Substitutions in a nanobody designed against Sm D3

The target is small nuclear ribonucleoprotein Sm D3 from Peronosporaceae: VGIPTILLHDGEGTIVSIEMKTGETYRGLLDETEDNMNCVMRDAVRTDMNGNTTQVEQVYLRGSQILFIVFPD

The starting binder is a nanobody: QVQLQESGGGLVQPGGSLRLSCIASGRTSTIDSMGWFRQVPGKERTFVSGIILDTGIEYYVNSVKGRFTISRDRAKNTVYLQMNSLKPEDTAVYYCAADDGPRDVLYWGQGTQVTVSS

In silico complex, binder last:
Amino acid sequence: VGIPTILLHDGEGTIVSIEMKTGETYRGLLDETEDNMNCVMRDAVRTDMNGNTTQVEQVYLRGSQILFIVFPD
Amino acid sequence: QVQLQESGGGLVQPGGSLRLSCIASGRTSTIDSMGWFRQVPGKERTFVSGIILDTGIEYYVNSVKGRFTISRDRAKNTVYLQMNSLKPEDTAVYYCAADDGPRDVLYWGQGTQVTVSS
């Protein structure tokens, strides 16, 4: 389990931003994480490449599609 | 056993840039991620940025996202932290860390001082 994996688990219960390789961004509660970097987010806002936002109650994000993750300080 | 060697710290004016480097040597085959932490005297080390070596997934804290960029050179067992738009609050000792997941060991470098002051 790497540093990013440990931080992802420690970040459960916090608000994070995740940018996908496909360009959309999700900001919301990091609910669950897996060692392969798959994540469940809840109460998230999805922002597409045009800046349009959508409320998402729950989303499962595949680690292989994640570009970067931003944690609160 | 893994040894980490940081370099690139120094004194810079606000708004300036520095590039930190960290080279890993020794038994590095099981290192799965590397990253940077920083420490101000009297406070705990705090996470700055990290990268998963195999996939390139990057991690940042909010206060540095957009100003700092982490990258890696797999052939050199090296990670870099490009630090732009530096602010006085970025002043700290920066430590490289390498995570050996299979051995459940986190290695640390000796640190490199970054000072942002006019």

The site includes the target's N-terminal helix, its Met37, and its strand running through Ile69 and Phe71. Binder residues Glu58, Tyr60 and Asn62 pair with that strand through backbone hydrogen bonds, while binder Ser33, Phe47, Ile52 and Asp99 meet the helix. Numbering runs sequentially along each chain and follows no antibody scheme.

All structures and binding outcomes here are predictions from computed models, not measurements. Each design is made from, and compared with, the best so far, called the working design. Residues belong to the binder unless assigned to the target.

1. Ser33 in CDR1 hydrogen-bonds to the backbone of target Ile3 and touches target Pro4, while Ile57 in CDR2 rests on target Met37. What consequence does S33G/I57F have for binding? Predicted binding becomes weaker, and the starting design stays. No reliable bound arrangement emerges. Losing the serine's hydrogen bond may contribute, but the two substitutions cannot be judged separately.

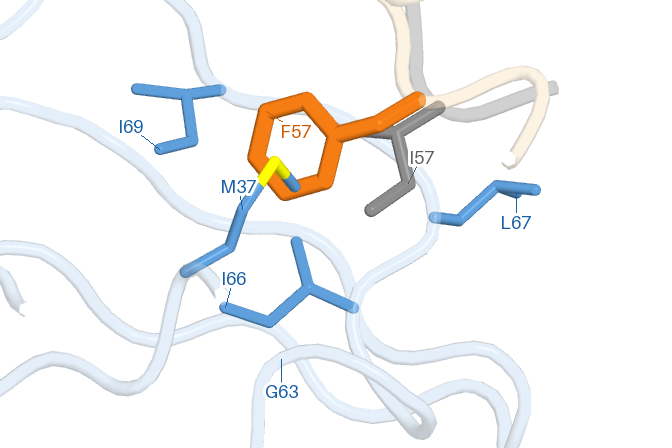
I57F is shown near target Met37, Ile66 and Ile69, with the old side chain gray, the new one orange and target residues blue. The close-ups each come from a single predicted structure, whose polar contacts are dashed; the text counts only contacts that most of the models share.

2. In CDR2, Ile52 touches target Pro4 and Met37, and Tyr59 lies against target Met37, Ile69 and Phe71. What happens to binding with I52H/Y59E? It is predicted to get much weaker. The binder cannot be placed with confidence, possibly because two polar side chains, one charged, now face a largely nonpolar surface.

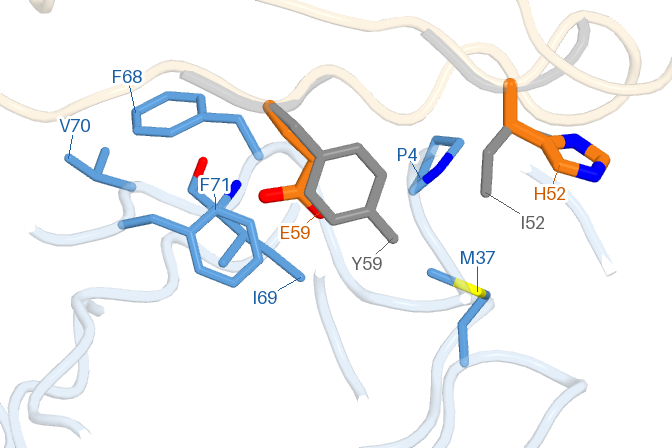
I52H/Y59E is overlaid on the earlier design's pose near target Pro4, Met37, Ile69 and Phe71.

3. Ala97 in CDR3 only grazes target Ile3, whereas Tyr59 sits on the nonpolar patch around target Ile69. Does Y59K/A97F raise predicted binding? It doesn't; it lowers it sharply, leaving no dependable model of the complex. Burying a lysine may be costly, and phenylalanine may not fit where alanine does.

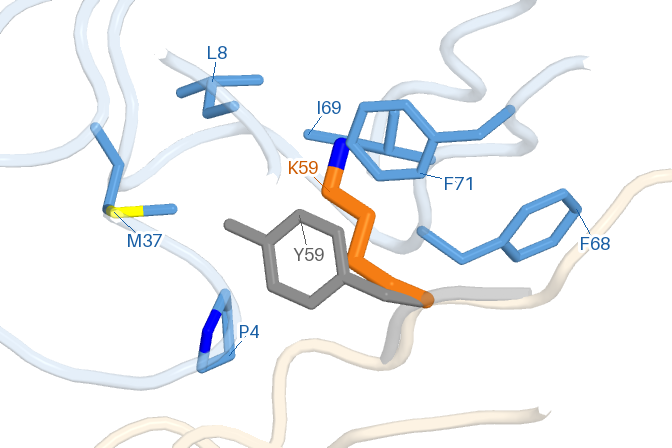
Y59K is overlaid on the earlier design's pose near target Met37, Ile69 and Phe71.

4. Glu58 in CDR2 pairs its backbone with target Ile69. Asp99 in CDR3 touches target Gly2 and Ile3 and hydrogen-bonds to the latter's backbone. Is E58M/D99P likely to gain or lose affinity? It is predicted to gain, and becomes the working design. Met58 pairs with target Leu67 and Ile69 and lays its side chain against target Leu67 and Phe68. Pro99 keeps the packing but loses the hydrogen bond. Methionine's added nonpolar contact is a plausible cause, though neither substitution is tested alone.

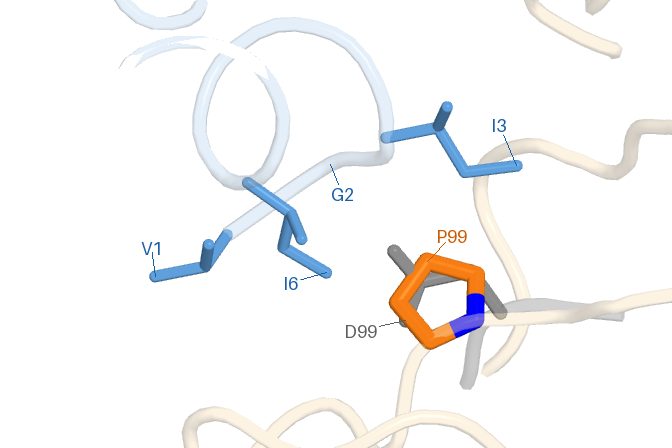
D99P is shown beside target Val1, Gly2, Ile3 and Ile6.

5. Ile57 now touches target Met37 and Ile66, and Tyr59 touches target Pro4, Met37, Ile69 and Phe71. What does I57V/Y59K do to binding? Modelled binding becomes far weaker, with no trustworthy placement of the binder. Shortening one side chain and trading the other's ring for a positive charge probably leaves the nonpolar patch poorly covered.

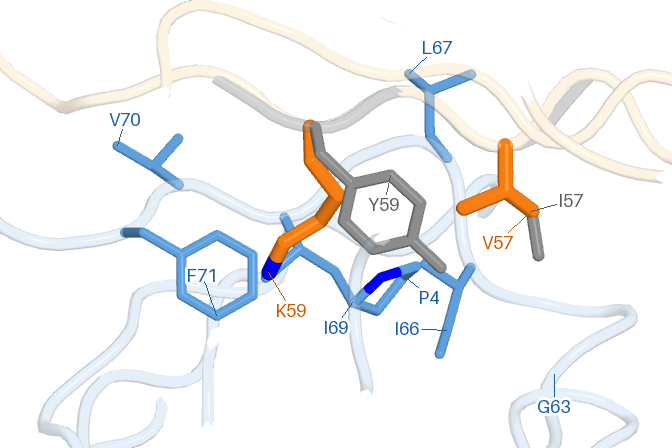
I57V/Y59K is overlaid on the earlier design's pose near target Pro4, Ile66, Ile69 and Phe71.

6. Met58 rests on target Leu67 and Phe68. In CDR3, Asp104 brushes target Val1 and Leu106 contacts target Ile6. What happens if we go with M58Q/D104E/L106I? Predicted binding gets weaker. Gln58 keeps the backbone bonds without methionine's packing, Glu104 has no lasting contact, and Ile106 scarcely reaches target Ile6. Reduced nonpolar contact at either 58 or 106 could explain the decline.

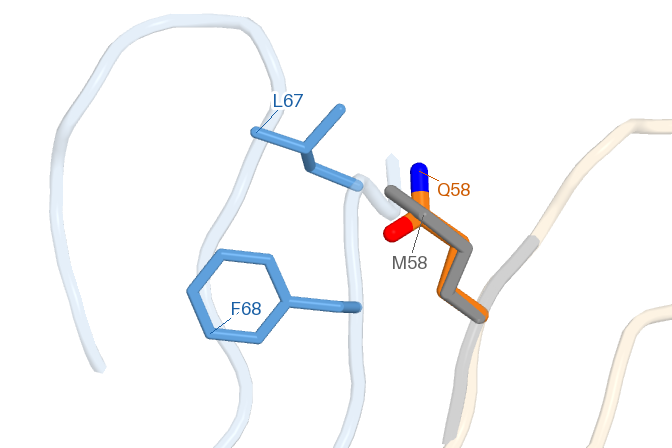
M58Q is shown beside target Leu67 and Phe68.

7. Starting again with Met58 on target Leu67 and Phe68, Asp104 near target Val1 and Leu106 on target Ile6, does M58Q/D104E/L106D raise binding? It doesn't; the prediction falls. Gln58 again keeps only its backbone bonds, Glu104 grazes target Val1 and Ile6, and Asp106 makes no consistent contact. Pro102 settles against target Val1, apparently without making up for the lost packing.

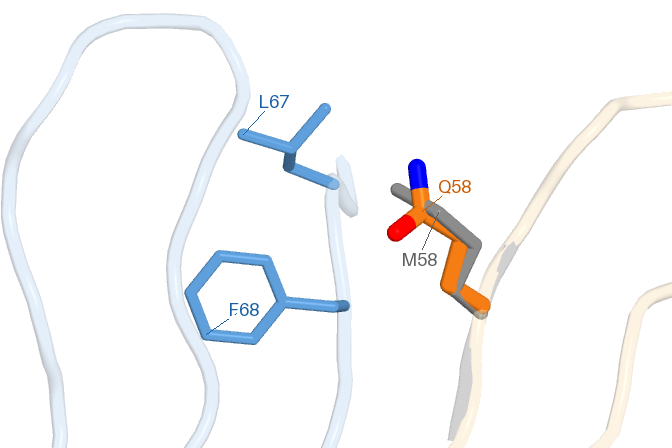
Target Leu67 and Phe68 are drawn with the M58Q substitution.

8. Gly101 in CDR3 lightly touches target Val1, and Met58 covers target Leu67 and Phe68. Should M58R/G101A be expected to gain or lose affinity? It is expected to lose. Arg58 preserves the strand pairing but not the packing, Ala101 has no stable contact, and Leu106 leaves target Ile6. A long side chain at 58 does not seem sufficient to reproduce methionine's fit.

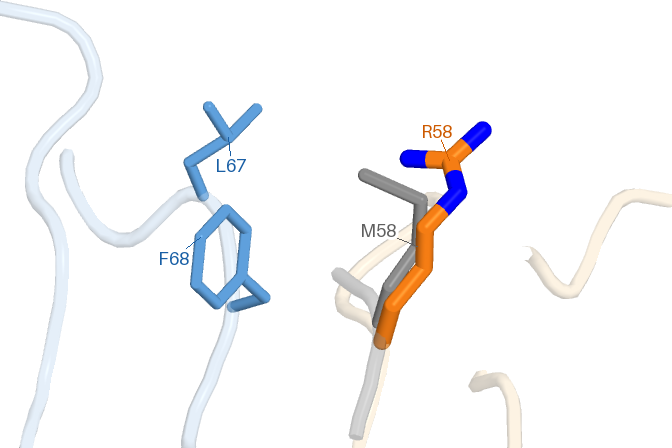
M58R is shown next to target Leu67 and Phe68.

9. Pro99 sits against target Gly2 and Ile3, and Met58 against target Leu67 and Phe68. What consequence does M58Q/P99D have? Computed binding becomes weaker. Asp99 keeps proline's contacts and hydrogen-bonds to the backbones of target Gly2 and Ile3, but Gln58 loses the side-chain packing and Leu106 comes off target Ile6. Those losses may outweigh the added hydrogen bonds.

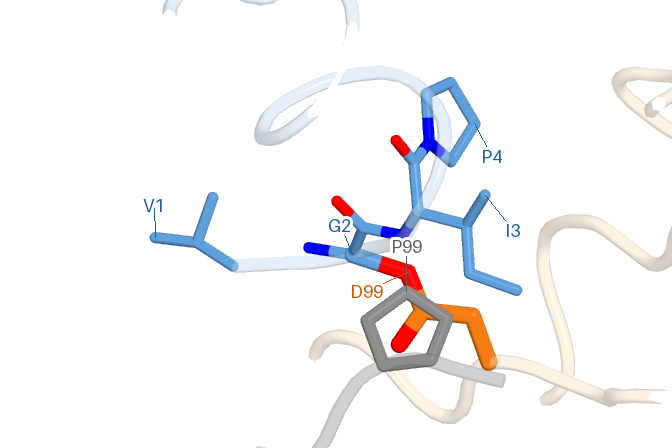
P99D is shown with target Val1, Gly2, Ile3 and Pro4.

10. In CDR1, Ser33 hydrogen-bonds to the backbone of target Ile3, a residue Gly35 only just reaches. What happens to binding with S33V/G35L? It gets far weaker in the prediction, and the bound arrangement is uncertain. Valine has no hydroxyl for the hydrogen bond, and leucine may crowd the space that glycine leaves open.

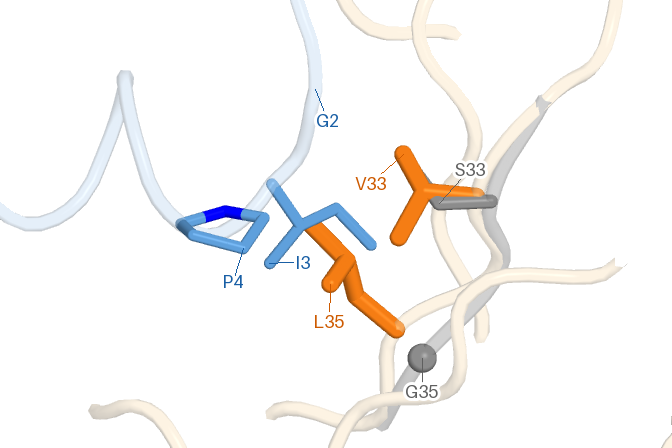
S33V/G35L is overlaid on the earlier design's pose near target Gly2, Ile3 and Pro4.

11. Ser33 bonds to target Ile3, Ala97 grazes it, and Tyr59 spans target Pro4, Met37, Ile69 and Phe71. Does S33E/Y59R/A97M raise binding? It doesn't; predicted binding drops steeply. Without a reliable complex the cause is unclear, although added bulk near the target helix and charges beside nonpolar residues are both candidates.

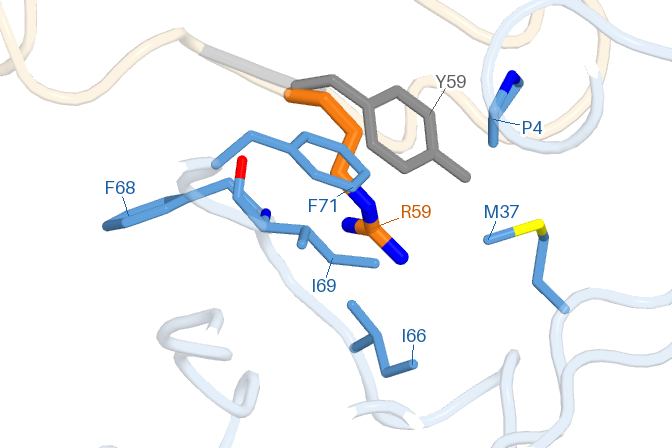
Y59R is overlaid on the earlier design's pose near target Pro4, Met37, Ile69 and Phe71.

12. Ile57 contacts target Met37 and Ile66, Tyr59 covers the adjoining nonpolar patch, and Pro99 meets target Gly2 and Ile3. Is I57L/Y59D/P99S likely to gain or lose affinity? Likely neither; predicted affinity holds, and the working design stays. Leu57 keeps isoleucine's contacts, while Asp59 retains only target Pro4 and Phe71. Ser99 adds a hydrogen bond to the backbone of target Val1, Asn62 gains contact with target Val70, and Leu106 loses target Ile6. Gains may offset losses, but the contacts do not fully explain why a charge at 59 is tolerated here.

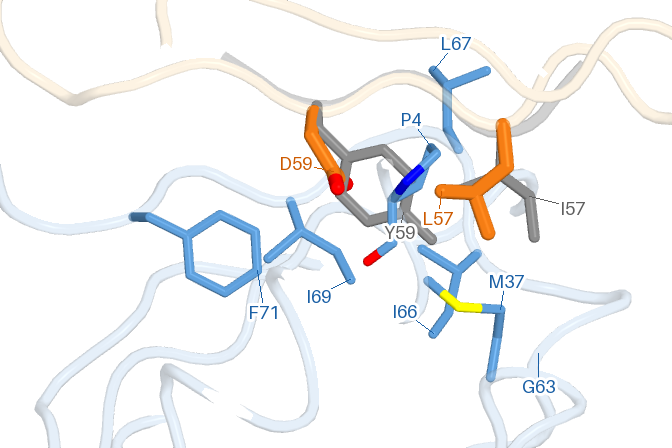
I57L/Y59D is shown among target Pro4, Met37, Ile66 and Phe71.

13. Ile57 and Tyr59 share target Met37 within the nonpolar patch, and Gly101 skims target Val1. What effect does I57F/Y59W/G101W have? Predicted binding becomes much weaker. Phe57 reaches target Met37, Gly63, Ile66 and Ile69; Trp59 meets target Pro4, Leu7, Met37 and Phe71; and Trp101 lies on target Val1 and Gly2. Asn62 gains contacts with target Val70 and Asp73, while Leu106 loses target Ile6. These contacts do not explain the drop, though three larger rings may be hard to accommodate together.

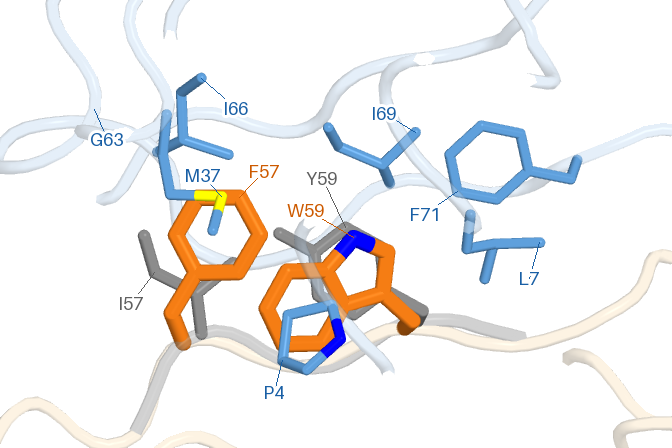
I57F/Y59W is shown among target Pro4, Leu7, Met37, Ile66, Ile69 and Phe71.

14. Ile57 leans on target Met37 and Ile66, and Pro99 on target Gly2 and Ile3. What happens if we choose I57Y/P99I? Modelled binding gets far weaker, and no convincing complex forms. The tyrosine hydroxyl might be buried without a partner, or branched isoleucine might fit poorly at the start of the target helix.

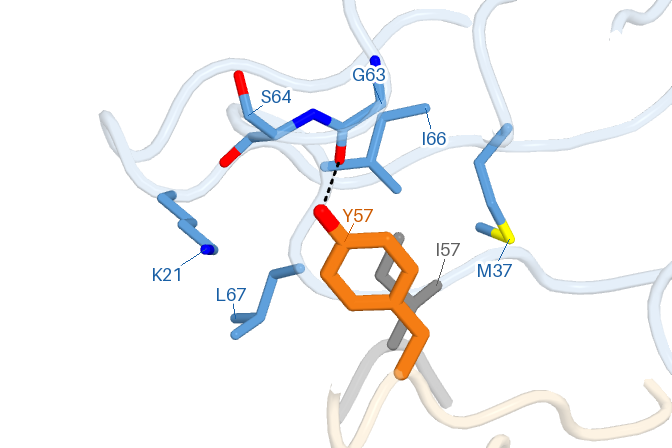
I57Y is shown near target Lys21, Met37, Gly63 and Ile66.

15. Tyr59 contacts target Pro4, Met37, Ile69 and Phe71, while Gly101 hardly reaches target Val1. Does Y59F/G101S raise predicted binding? It does, by a large margin, and this becomes the working design. Phe59 nestles against target Leu7, Met37, Ile69 and Phe71, and Asn62 gains a backbone hydrogen bond to target Asp73. A ring without the hydroxyl probably suits this nonpolar surface better. Ser101 makes no steady contact, although it could help by shaping its loop.

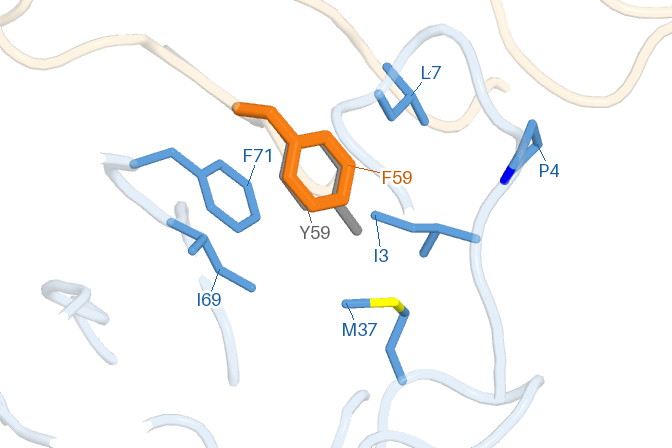
Y59F is shown among target Pro4, Leu7, Met37, Ile69 and Phe71.

16. Met58 still lies on target Leu67 and Phe68, but Pro99 now has no consistent target contact. Is M58S/P99W likely to gain or lose affinity? Neither; computed affinity is about the same, and the substitutions are not kept. Ser58 retains only the backbone bonds, while Trp99 finds target Pro4. That new contact may compensate for the loss of methionine's packing.

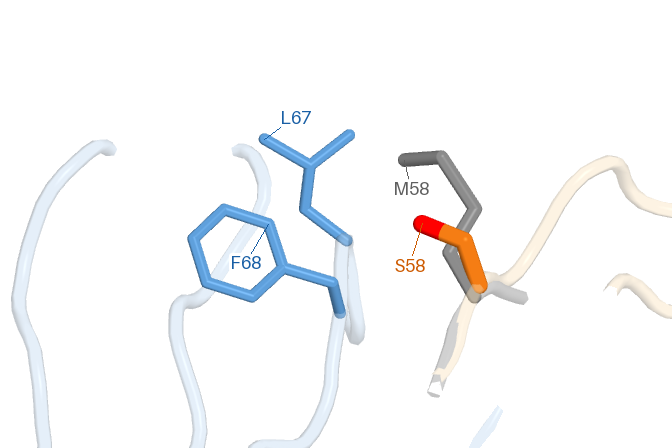
M58S is shown beside target Leu67 and Phe68.

17. Asp32 in CDR1 has no lasting contact with the target, whereas Ile57 touches target Met37 and Ile66. What consequence does D32A/I57S have? Binding is predicted to become far weaker. Ala32 also stays clear of the target, and Ser57 exchanges the packing for a hydrogen bond to the backbone of target Ile66. This looks like a poor trade, though an indirect effect of Ala32 remains possible.

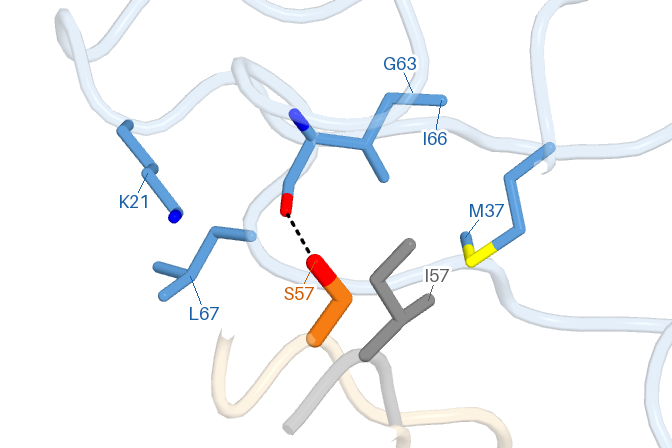
I57S is shown near target Met37, Gly63, Ile66 and Leu67.

18. Ile57 rests on target Met37 and Ile66, while neither Pro99 nor Leu106 holds a steady contact. What happens to binding with I57F/P99D/L106I? It improves in the prediction, and all three substitutions are carried forward. Phe57 keeps both contacts and adds target Ile69, while Phe59 gives up target Met37. Asp99 touches target Gly2 and Ile3 and hydrogen-bonds to the latter's backbone, and Ile106 also meets target Ile3. The gain may come from either region. Since I57F also appears in designs 1 and 13, any benefit may depend on the residues accompanying it.

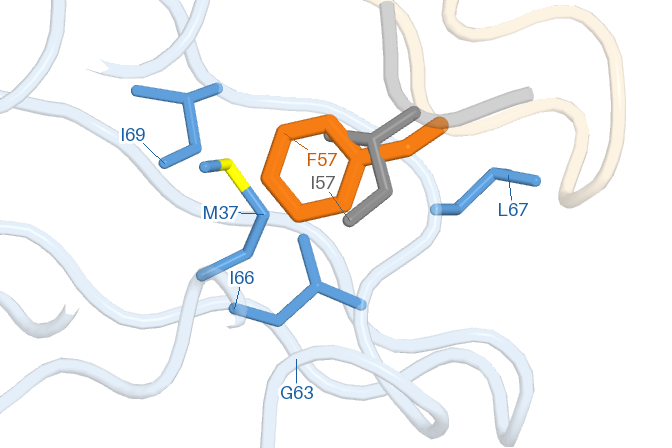
I57F is shown with target Met37, Ile66 and Ile69.

19. Phe57 covers target Met37, Ile66 and Ile69, and Phe59 covers target Pro4, Leu7, Leu8 and Phe71. Does F57V/F59V raise binding? It doesn't; it lowers predicted binding, so the working design stays. Val57 only brushes the target, Val59 keeps just target Phe71, and Ile106 loses target Ile3. Valine is nonpolar, but two of them appear too small to cover this surface.

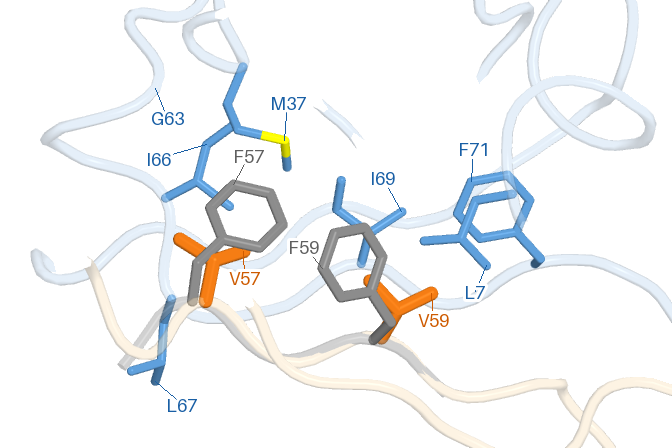
F57V/F59V is shown among target Leu7, Met37, Ile66, Ile69 and Phe71.

The best overall is design 18, which is predicted to bind far better than the starting nanobody. It carries I57F/E58M/Y59F/G101S/L106I, with position 99 back at its original aspartate.

Its sequence is: QVQLQESGGGLVQPGGSLRLSCIASGRTSTIDSMGWFRQVPGKERTFVSGIILDTGFMFYVNSVKGRFTISRDRAKNTVYLQMNSLKPEDTAVYYCAADDSPRDVIYWGQGTQVTVSS

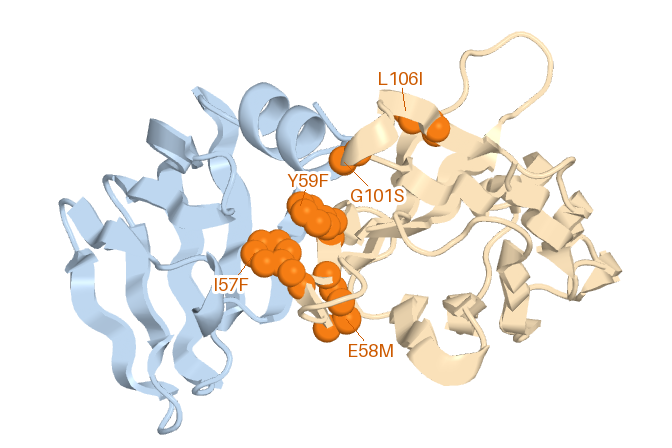
The whole final complex is shown with the target pale blue, the binder pale orange and the side chains that differ from the start as orange spheres.

The predictions favor a binder that pairs with the target's strand and covers the nonpolar surface beside it. The backbones of Met58, Tyr60 and Asn62 bond to target Leu67, Ile69 and Phe71, with Ser63 bonding to target Asp73 and Lys65 lying on target Phe68 and Val70. The best combination has phenylalanine at 57 and 59, supported by Phe47 and Ile52. Methionine at 58 adds packing on target Leu67 and Phe68 that glutamate, glutamine, arginine and serine do not supply.

At the target helix, the models favor keeping Ser33, Gly35 and Ala97 small, with Asp99 bonding to the backbone of target Ile3 and nonpolar Ile106 resting against that residue. Position 99 seems fairly tolerant, since proline, serine and tryptophan each appear in a design whose predicted binding holds or improves.

The predictions generally disfavor a charge at 59, with one aspartate design as the exception. They also disfavor designs with valine, serine or tyrosine at 57, or with larger rings at 57, 59 and 101 together. Because every design changes several residues, these preferences are inferences from combinations, but they point toward well-fitted nonpolar packing and away from giving it up for an extra hydrogen bond.